Researcher: The target is a CsbD-like domain-containing protein from Streptococcaceae.

Target sequence: MSEEKFNAKRDQVSGKIKETVGHLTDDKSLEAEGKAEHAKGKIAEVIDEAKDSIKGFVDHLSGKDKKE

Starting antibody Fv, heavy chain (HC) and light chain (LC): VH: QITLKESGPTLVKPTQTLTLTCTVSGFSLTSYFVNWIRQPPGKALEWLGVISFTGKTLYNAAFMSRLTITKDNSKNQVVLTMNNMDPVDTATYYCARPISIVTFGLLLYWGQGTLVTVSS VL: DIQMTQSPSSLSASVGDRVTITCKASQDIVYFLAWYQQKPGKAPKLLIYDASTRATGVPDRFSGSGYGTDFTFTISSLQPEDIATYFCQQYDDTNPTFGQGTKLEIK

Here is the predicted structure of the unmutated complex.
């Protein structure tokens, strides 16, 4: 339960960050990626458990460790 | 070595326009964002805004009506202009560069700051 | 805008003590939270980002944890050079905001 909710919230926030950075840097690809990620996170949060197609996309985008 | 340094007047009268210059070294303004942040004495830091390497800006809504950030890439300078200064705007002003380009507000490199006092 | 509320506003502790500071966000910021140290007359120094990741060169006595709205910063064994104000910052939206800070003194 909390893993799926955590991933959905992460994608919403990460997507917002990417969208804003993409806009500020004139990177249409990053901006579009950010909008898609934000929307995917919103959809995953609404659908809740058993979000198979959304989970596959989330794993691709970030499965992820943040590192330096 | 990456450095940022703020310069400009330390005393401004109410209603006047403040202009501060951030001079950067060790990185290019064509590759990184630069933020402006201020800290009133004894109070929390307040983010003012950011200029990207493309020249696009984003401002804190509370200040956007009187705030402008510009830059000159060849001079390594980022300029903060704030109109209609008031005594409540007394603060130490910082420029800062983020840790990376993916999160503009996560600030690793800071200038030493400059105290600007607004009084008659 | 996301408001960041720190507790306590000030704290006095002895060398060797474990120090804990908390930060609460007014809305869910996942883990997009940083901790800074600011010594008197100096610019802030980034210590922790993404809630729990230490920045390069930061001693391992400094740590962070939490997610969502409730975050904790810990100094495992306080050192004399840790006298400073510590504050959190969120970076999950278009207006980064800072906590009011916790002033830490050594007794």
């Amino acid at each position: 339960m909390s893993e799926e909710k955590f991933n959905a919230k992460r994608d919403q926030v990460s997507g917002k960050i990417k969208e804003t950075v993409g806009h500020l840097t004139d990177d249409k690809s990053l901006e579009a990626e950010g909008k898609a990620e934000h929307a995917k996170g919103k959809i995953a949060e609404v659908i809740d458990e058993a979000k198979d197609s959304i989970k596959g996309f989330v794993d691709h985008l970030s499965g992820k460790d943040k590192k330096e | 070595q990456i450095t940022l340094k703020e310069s400009g007047p330390t005393l401004v009268k109410p209603t006047q326009t403040l202009t501060l210059t951030c001079t950067v070294s060790g990185f290019s303004l064509t590759s990184y964002f630069v933020n402006w942040i201020r800290q009133p004495p004894g109070k929390a830091l307040e983010w003012l805004g950011v200029i990207s390497f493309t020249g696009k800006t984003l401002y804190n809504a509370a200040f956007m009506s009187r705030l402008t950030i510009t830059k000159d890439n060849s001079k390594n300078q980022v300029v903060l202009t704030m109109n209609n200064m008031d005594p409540v705007d007394t603060a130490t002003y910082y420029c800062a560069r983020p840790i990376s380009i993916v999160t503009f507000g996560l600030l690793l490199y800071w200038g030493q700051g400059t105290l600007v006092t607004v009084s008659s | 805008d996301i408001q960041m509320t720190q507790s306590p506003s000030s704290l006095s502790a002895s060398v060797g003590d474990r120090v804990t500071i908390t930060c609460k966000a007014s809305q869910d910021i996942v883990y997009f939270l940083a901790w800074y140290q600011q010594k008197p007359g100096k610019a802030p120094k980034l210590l922790i980002y993404d809630a729990s990741t230490r920045a390069t060169g930061v001693p391992d006595r400094f740590s962070g944890s939490g997610y969502g709205t409730d975050f904790t910063f810990t100094i495992s064994s306080l050192q004399p050079e840790d006298i400073a104000t510590y504050f959190c910052q969120q970076y999950d939206d278009t207006n980064p905001t800072f906590g009011q800070g916790t002033k830490l003194e050594i007794k």

Modeller: All structures and outcomes here are computed predictions, judged at the binding interface rather than measured.

Researcher: Numbering sequentially along each chain, the first trial puts aspartate in place of HC Ser52, in CDR-H2. What happens?

Modeller: The starting design has no reliable position on the target, so the serine has no assignable partners. The replacement ranks lower, and the start remains the working design. The variant cannot be placed reliably either, so contacts do not explain the cost of this larger, charged side chain.

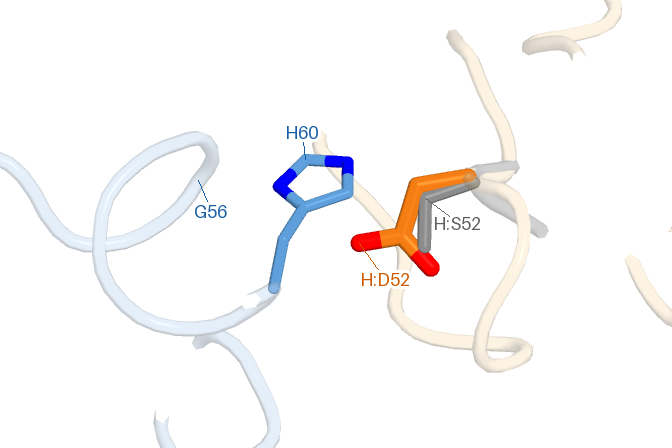
Aspartate (orange) in place of HC Ser52 (gray), with target Gly56 and His60 (blue) and the old binder laid onto the new pose. Throughout, dashed lines are the polar contacts of just the one model drawn; the text counts only contacts that most of the models share.

Researcher: What about serine in place of LC Val30, in CDR-L1?

Modeller: The valine's partners are likewise unknown at this stage. Predicted binding is about unchanged, and valine stays. Trading a hydrophobic side chain for a small polar one leaves the binding arrangement unsettled.

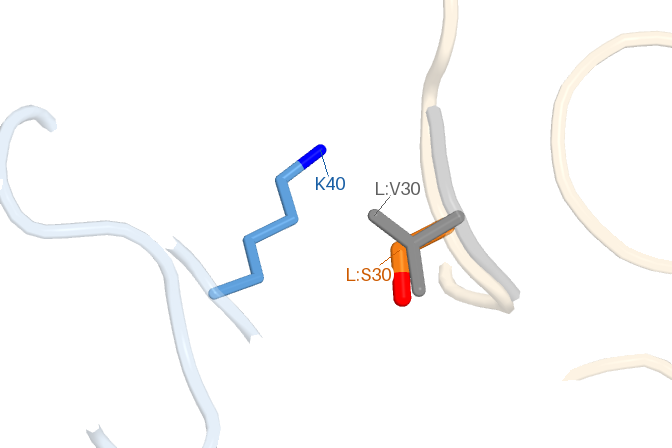
Serine in place of LC Val30, with target Lys40 and the old binder laid onto the new pose.

Researcher: And aspartate in place of LC Arg54, in CDR-L2?

Modeller: No contacts can be assigned to the arginine. The variant ranks about level and is not carried forward. With the charge reversed, the antibody still lacks a dependable placement.

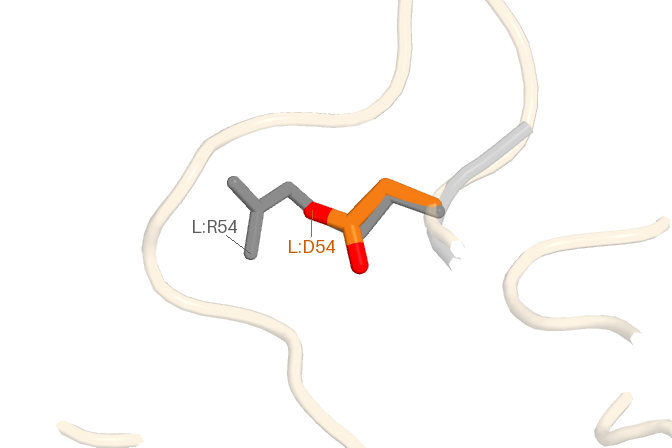
Aspartate in place of LC Arg54, with the old binder laid onto the new pose and no target residue near enough to draw.

Researcher: What does glutamate in place of HC Val102 do?

Modeller: This CDR-H3 valine also has no identifiable partner. The replacement is predicted to boost binding and enters the working design. The antibody now settles on a largely helical stretch of the target, with the LC near target Val13 and the HC around target Leu24. The glutamate itself only grazes target Val21, so its contacts do not explain the gain. An effect on the loop's shape is one possibility.

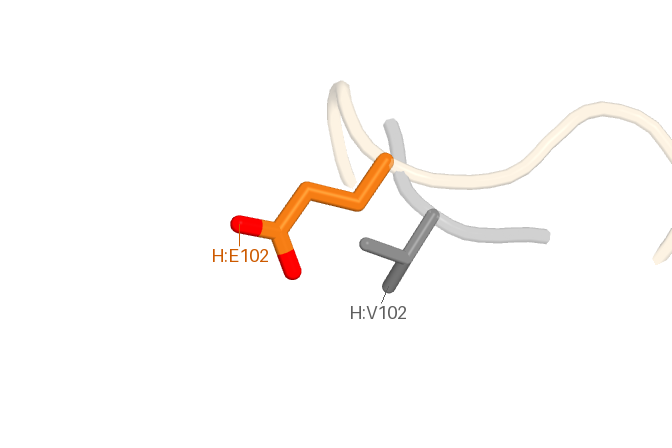
Glutamate in place of HC Val102, with no target residue near enough to draw.

Researcher: How does valine in place of HC Leu58 fare?

Modeller: This CDR-H2 leucine rests against target Leu24. The replacement brings a large predicted loss, so leucine stays. The complex is no longer well defined. Valine is also hydrophobic, but it is shorter and branches closer to the backbone, so it may not reach far enough to cover the target leucine.

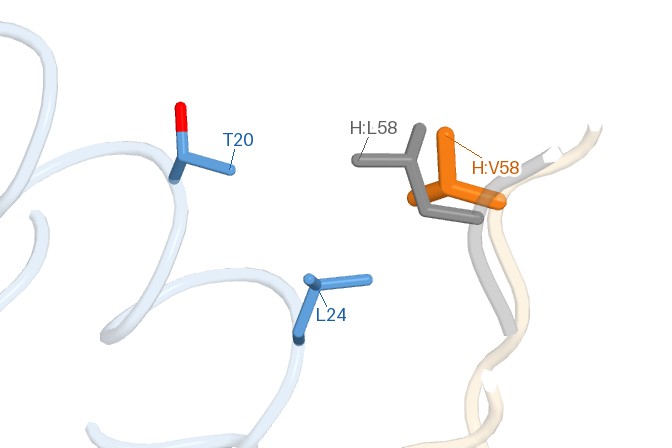
Valine in place of HC Leu58, with target Thr20 and Leu24.

Researcher: What about glycine in place of HC Ser52?

Modeller: In the working design, the serine lies against target Leu24 and hydrogen-bonds to its backbone. Glycine is expected to reduce affinity and is not kept. It makes only faint contact with that leucine. HC Thr54 loses its own backbone hydrogen bond to target Leu24 and its contact with target Thr25, while HC Lys56 trades its hydrogen bond to the backbone of target His23 for simple packing. The serine hydroxyl probably anchors a network that a more flexible glycine cannot hold together.

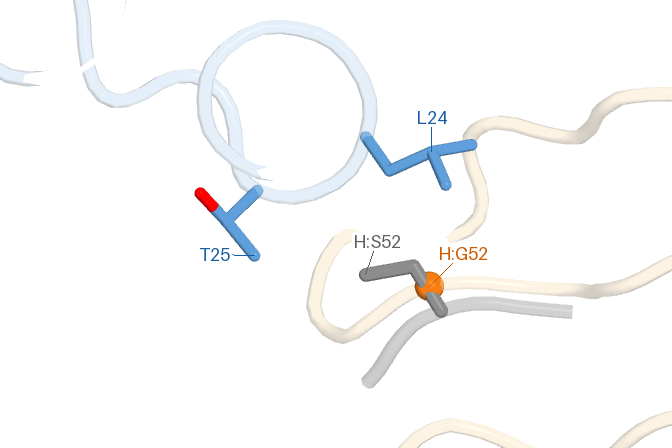
Glycine in place of HC Ser52, with target Leu24 and Thr25.

Researcher: And methionine in place of HC Phe33, in CDR-H1?

Modeller: The phenylalanine ring covers target Val21, Leu24 and Thr25. Methionine is predicted to diminish binding, so the ring remains. The variant has no trustworthy placement. A flexible chain, although hydrophobic, probably supports this end of the helix less well than a broad, rigid ring.

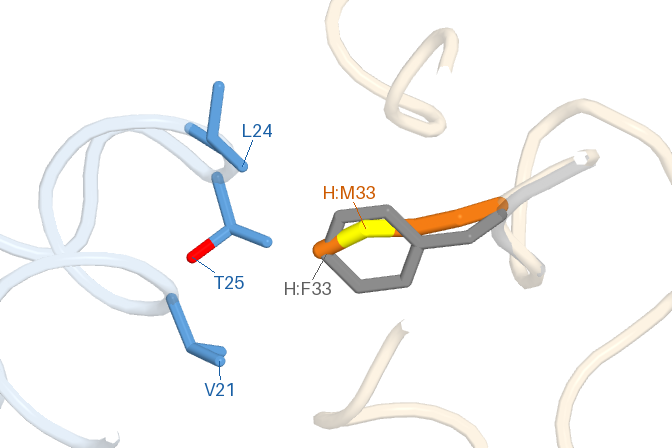
Methionine in place of HC Phe33, with target Val21, Leu24 and Thr25 and the variant laid onto the earlier design's pose.

Researcher: What follows from leucine in place of LC Asp92, in CDR-L3?

Modeller: The aspartate sits against target Val13. Leucine ranks far lower and is set aside. The antibody's position becomes uncertain, leaving no new contacts to read. A hydrophobic residue might seem a natural partner for valine, but leucine may be too bulky for this space.

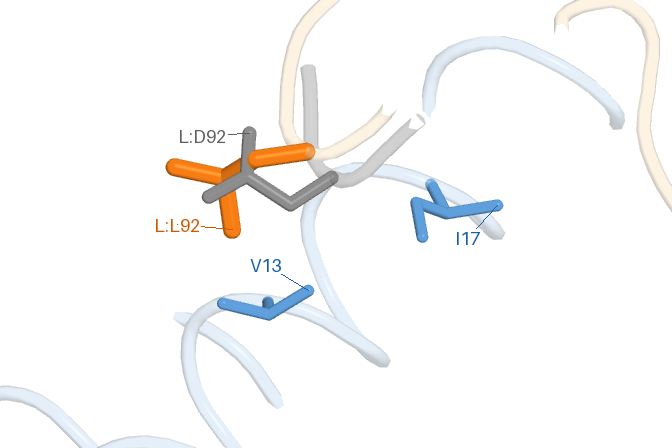
Leucine in place of LC Asp92, with target Val13 and Ile17.

Researcher: How about asparagine in place of LC Phe32, in CDR-L1?

Modeller: This ring lies across target Val13, Ser14 and Ile17. The result is a predicted loss, and the working design is unchanged. Asparagine makes no consistent contact with the target. Packing also disappears between HC Phe33 and target Val21, HC Lys56 and target Asp26, and HC Phe104 and target Thr20. New packing of HC Lys56 against target His23 and LC Asp28 against target Phe6 apparently does not compensate. In this setting, removing the ring seems to shift both chains.

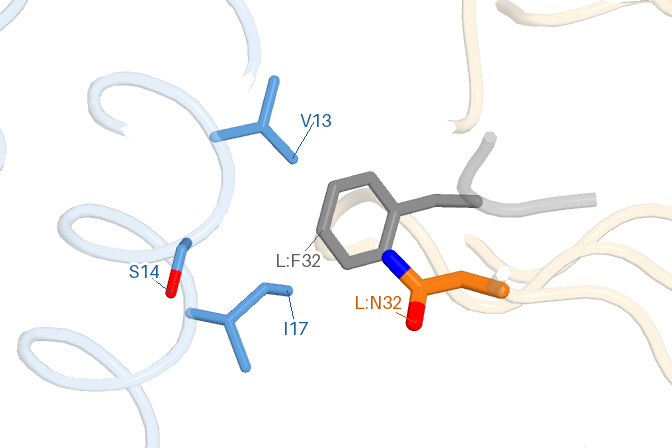
Asparagine in place of LC Phe32, with target Val13, Ser14 and Ile17.

Researcher: What does threonine in place of LC Val30 do?

Modeller: The valine now nestles among target Phe6, Lys9, Arg10 and Val13. Threonine is expected to reduce affinity, so valine is retained. No dependable complex emerges. Threonine has nearly the same shape but swaps a methyl for a hydroxyl, suggesting that this patch prefers a nonpolar partner. Serine may have made no difference earlier because the starting design had no settled contact here to lose.

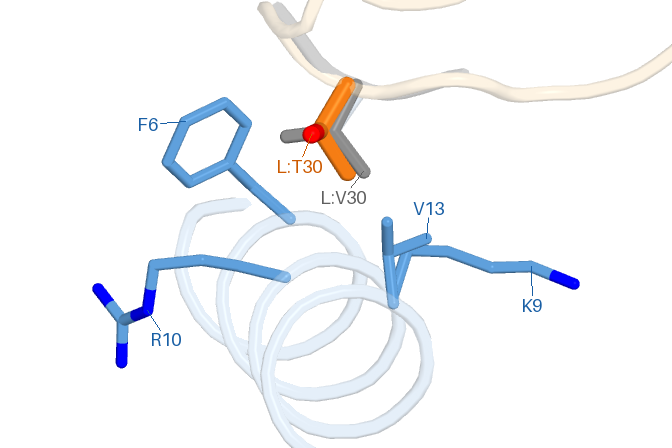
Threonine in place of LC Val30, with target Phe6, Lys9, Arg10 and Val13 and the variant laid onto the earlier design's pose.

Researcher: And tyrosine in place of LC Val30?

Modeller: The valine starts in the same patch, running from target Phe6 to Val13. Tyrosine ranks lower, and valine again stays. The variant's placement is too uncertain to assign contacts. A large ring with a hydroxyl probably fits poorly where a compact nonpolar group sits between helical turns.

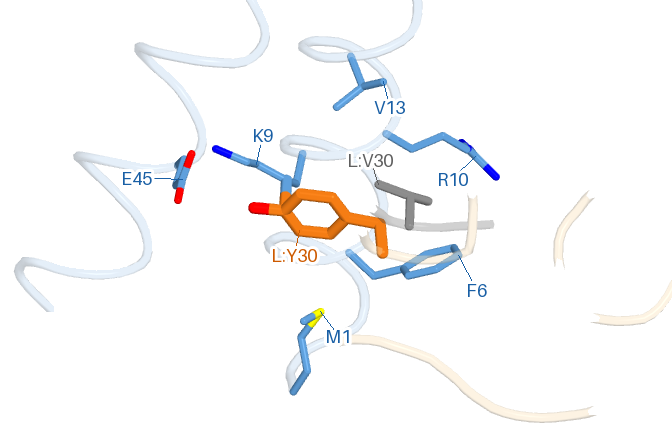
Tyrosine in place of LC Val30, with target Met1, Phe6, Lys9, Arg10, Val13 and Glu45.

Researcher: What about glutamine in place of LC Asp93, in CDR-L3?

Modeller: The aspartate has no lasting contact with the target. Expected affinity is about the same, and the replacement is not adopted. Glutamine does reach target Lys16, but a contact between two flexible side chains may be worth little.

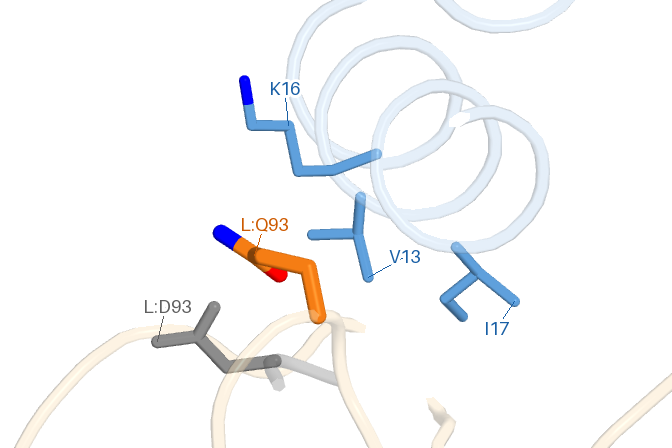
Glutamine in place of LC Asp93, with target Val13, Lys16 and Ile17.

Researcher: How does alanine in place of LC Asp92 fare?

Modeller: The aspartate still leans on target Val13. Alanine is expected to enhance affinity and joins HC Glu102 in the working design. It only brushes target Val13 and Ile17, and LC Val30 and Tyr31 lose contact with target Phe6, so added packing is not the explanation. More likely, it helps to remove a charge from beside a hydrophobic surface, provided the new residue is small. That would also fit the predicted loss with leucine.

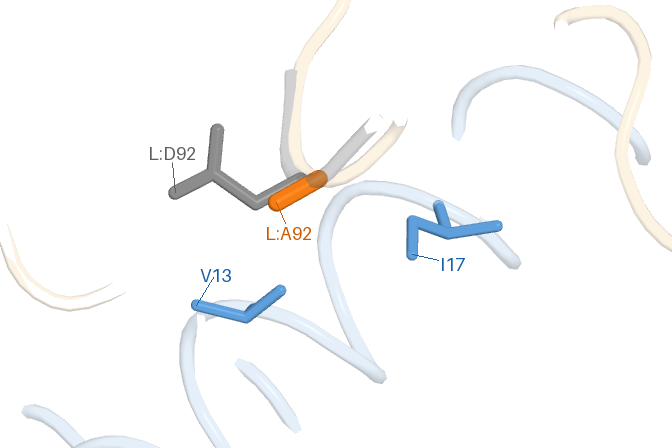
Alanine in place of LC Asp92, with target Val13 and Ile17.

Researcher: What does asparagine in place of LC Phe32 do in this working design?

Modeller: Here the ring contacts target Val13 and Ile17. The replacement gives a predicted gain and is carried forward. Asparagine only skims target Val13, but LC Ala92 now sits more firmly against that valine, and LC Val30 and Tyr31 regain target Phe6. The same replacement ranks lower alongside LC Asp92, and position 92 is the only sequence difference between the two settings. With alanine there, removing the ring may let the LC loops settle closer to the helix.

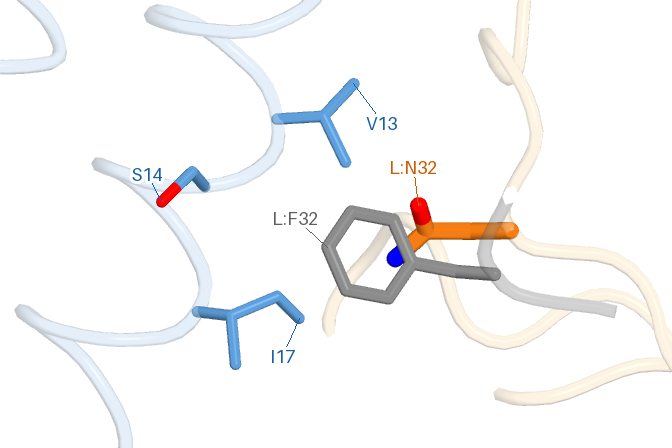
Asparagine in place of LC Phe32, with target Val13, Ser14 and Ile17.

Researcher: What about phenylalanine in place of HC Leu58?

Modeller: The leucine still meets target Leu24. Phenylalanine is predicted to diminish binding and is not kept. The ring preserves that contact, and HC Phe104 now reaches target Leu24 too, so the contacts alone do not explain the loss. Taken with the valine result, it suggests that this position needs leucine's size and shape as well as its hydrophobicity.

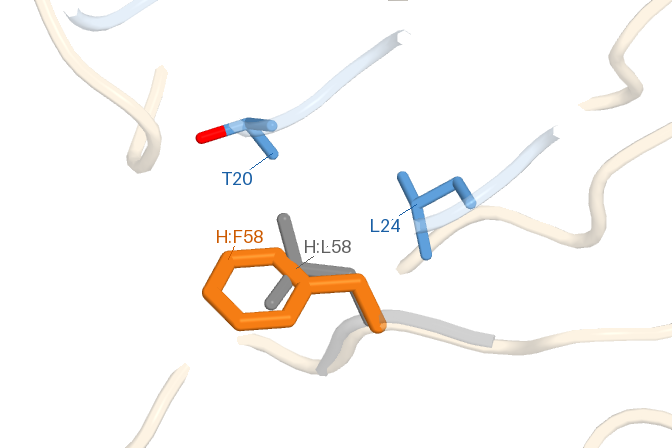
Phenylalanine in place of HC Leu58, with target Thr20 and Leu24.

Researcher: And tyrosine in place of HC Lys56, in CDR-H2?

Modeller: The lysine hydrogen-bonds to the backbone of target His23, lies along target Leu24 and Asp26, and forms a salt bridge with that aspartate. Tyrosine is expected to reduce affinity sharply, so lysine stays. The antibody no longer has a reliable placement. Tyrosine cannot supply the positive charge, which probably suits both the aspartate and the backbone carbonyls exposed at the helix end.

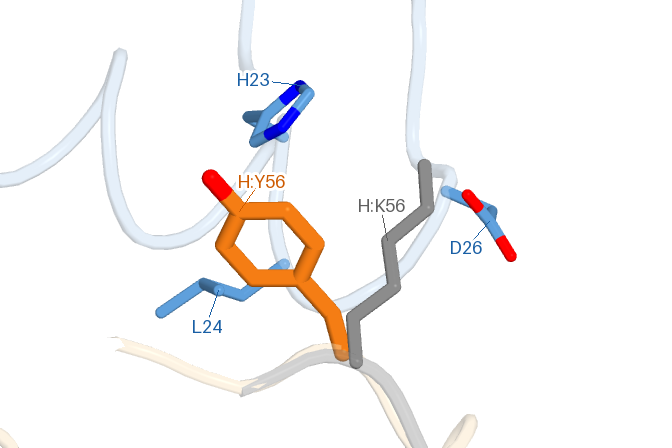
Tyrosine in place of HC Lys56, with target His23, Leu24 and Asp26 and the variant laid onto the earlier design's pose.

Researcher: Which design ranks highest overall?

Modeller: The one with glutamate in place of HC Val102, alanine in place of LC Asp92 and asparagine in place of LC Phe32. It ranks far higher than the start, and its interface is predicted with moderate confidence.

Its sequence: VH: QITLKESGPTLVKPTQTLTLTCTVSGFSLTSYFVNWIRQPPGKALEWLGVISFTGKTLYNAAFMSRLTITKDNSKNQVVLTMNNMDPVDTATYYCARPISIETFGLLLYWGQGTLVTVSS VL: DIQMTQSPSSLSASVGDRVTITCKASQDIVYNLAWYQQKPGKAPKLLIYDASTRATGVPDRFSGSGYGTDFTFTISSLQPEDIATYFCQQYADTNPTFGQGTKLEIK

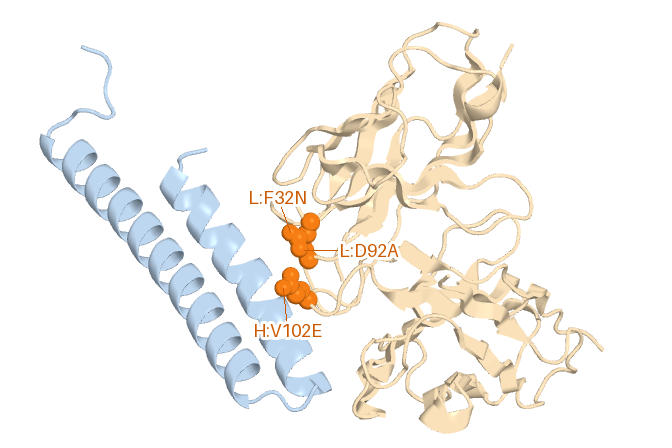
The whole final complex, with the target pale blue, the binder pale orange and the side chains that differ from the start as orange spheres.

Researcher: What does this target want from a binder?

Modeller: The predictions favor closely fitted nonpolar contacts along the helix and a polar grip at its end. Around target Leu24, that means an aromatic ring at HC position 33 and leucine at HC position 58. The grip comes from the small hydroxyl residues HC Ser52 and Thr54, which hydrogen-bond to the target backbone, and from positively charged HC Lys56, which pairs with target Asp26. HC Phe53 covers target Thr25, while HC Phe104 and LC Thr94 meet target Thr20, though no trial varies those three.

Toward target Phe6 and Val13, the predictions favor compact nonpolar residues, LC Val30 and Ala92, with supporting contacts from LC Asp28, Tyr31 and framework Tyr67. Glutamate at HC position 102 is favored despite little direct contact, as is asparagine at LC position 32 when LC Ala92 accompanies it.

They argue against removing the hydroxyl of HC Ser52, the charge of HC Lys56 or the ring of HC Phe33, and against shrinking or enlarging HC Leu58. On the LC, they disfavor polar or bulky residues at position 30, and either aspartate's charge or leucine's bulk at position 92.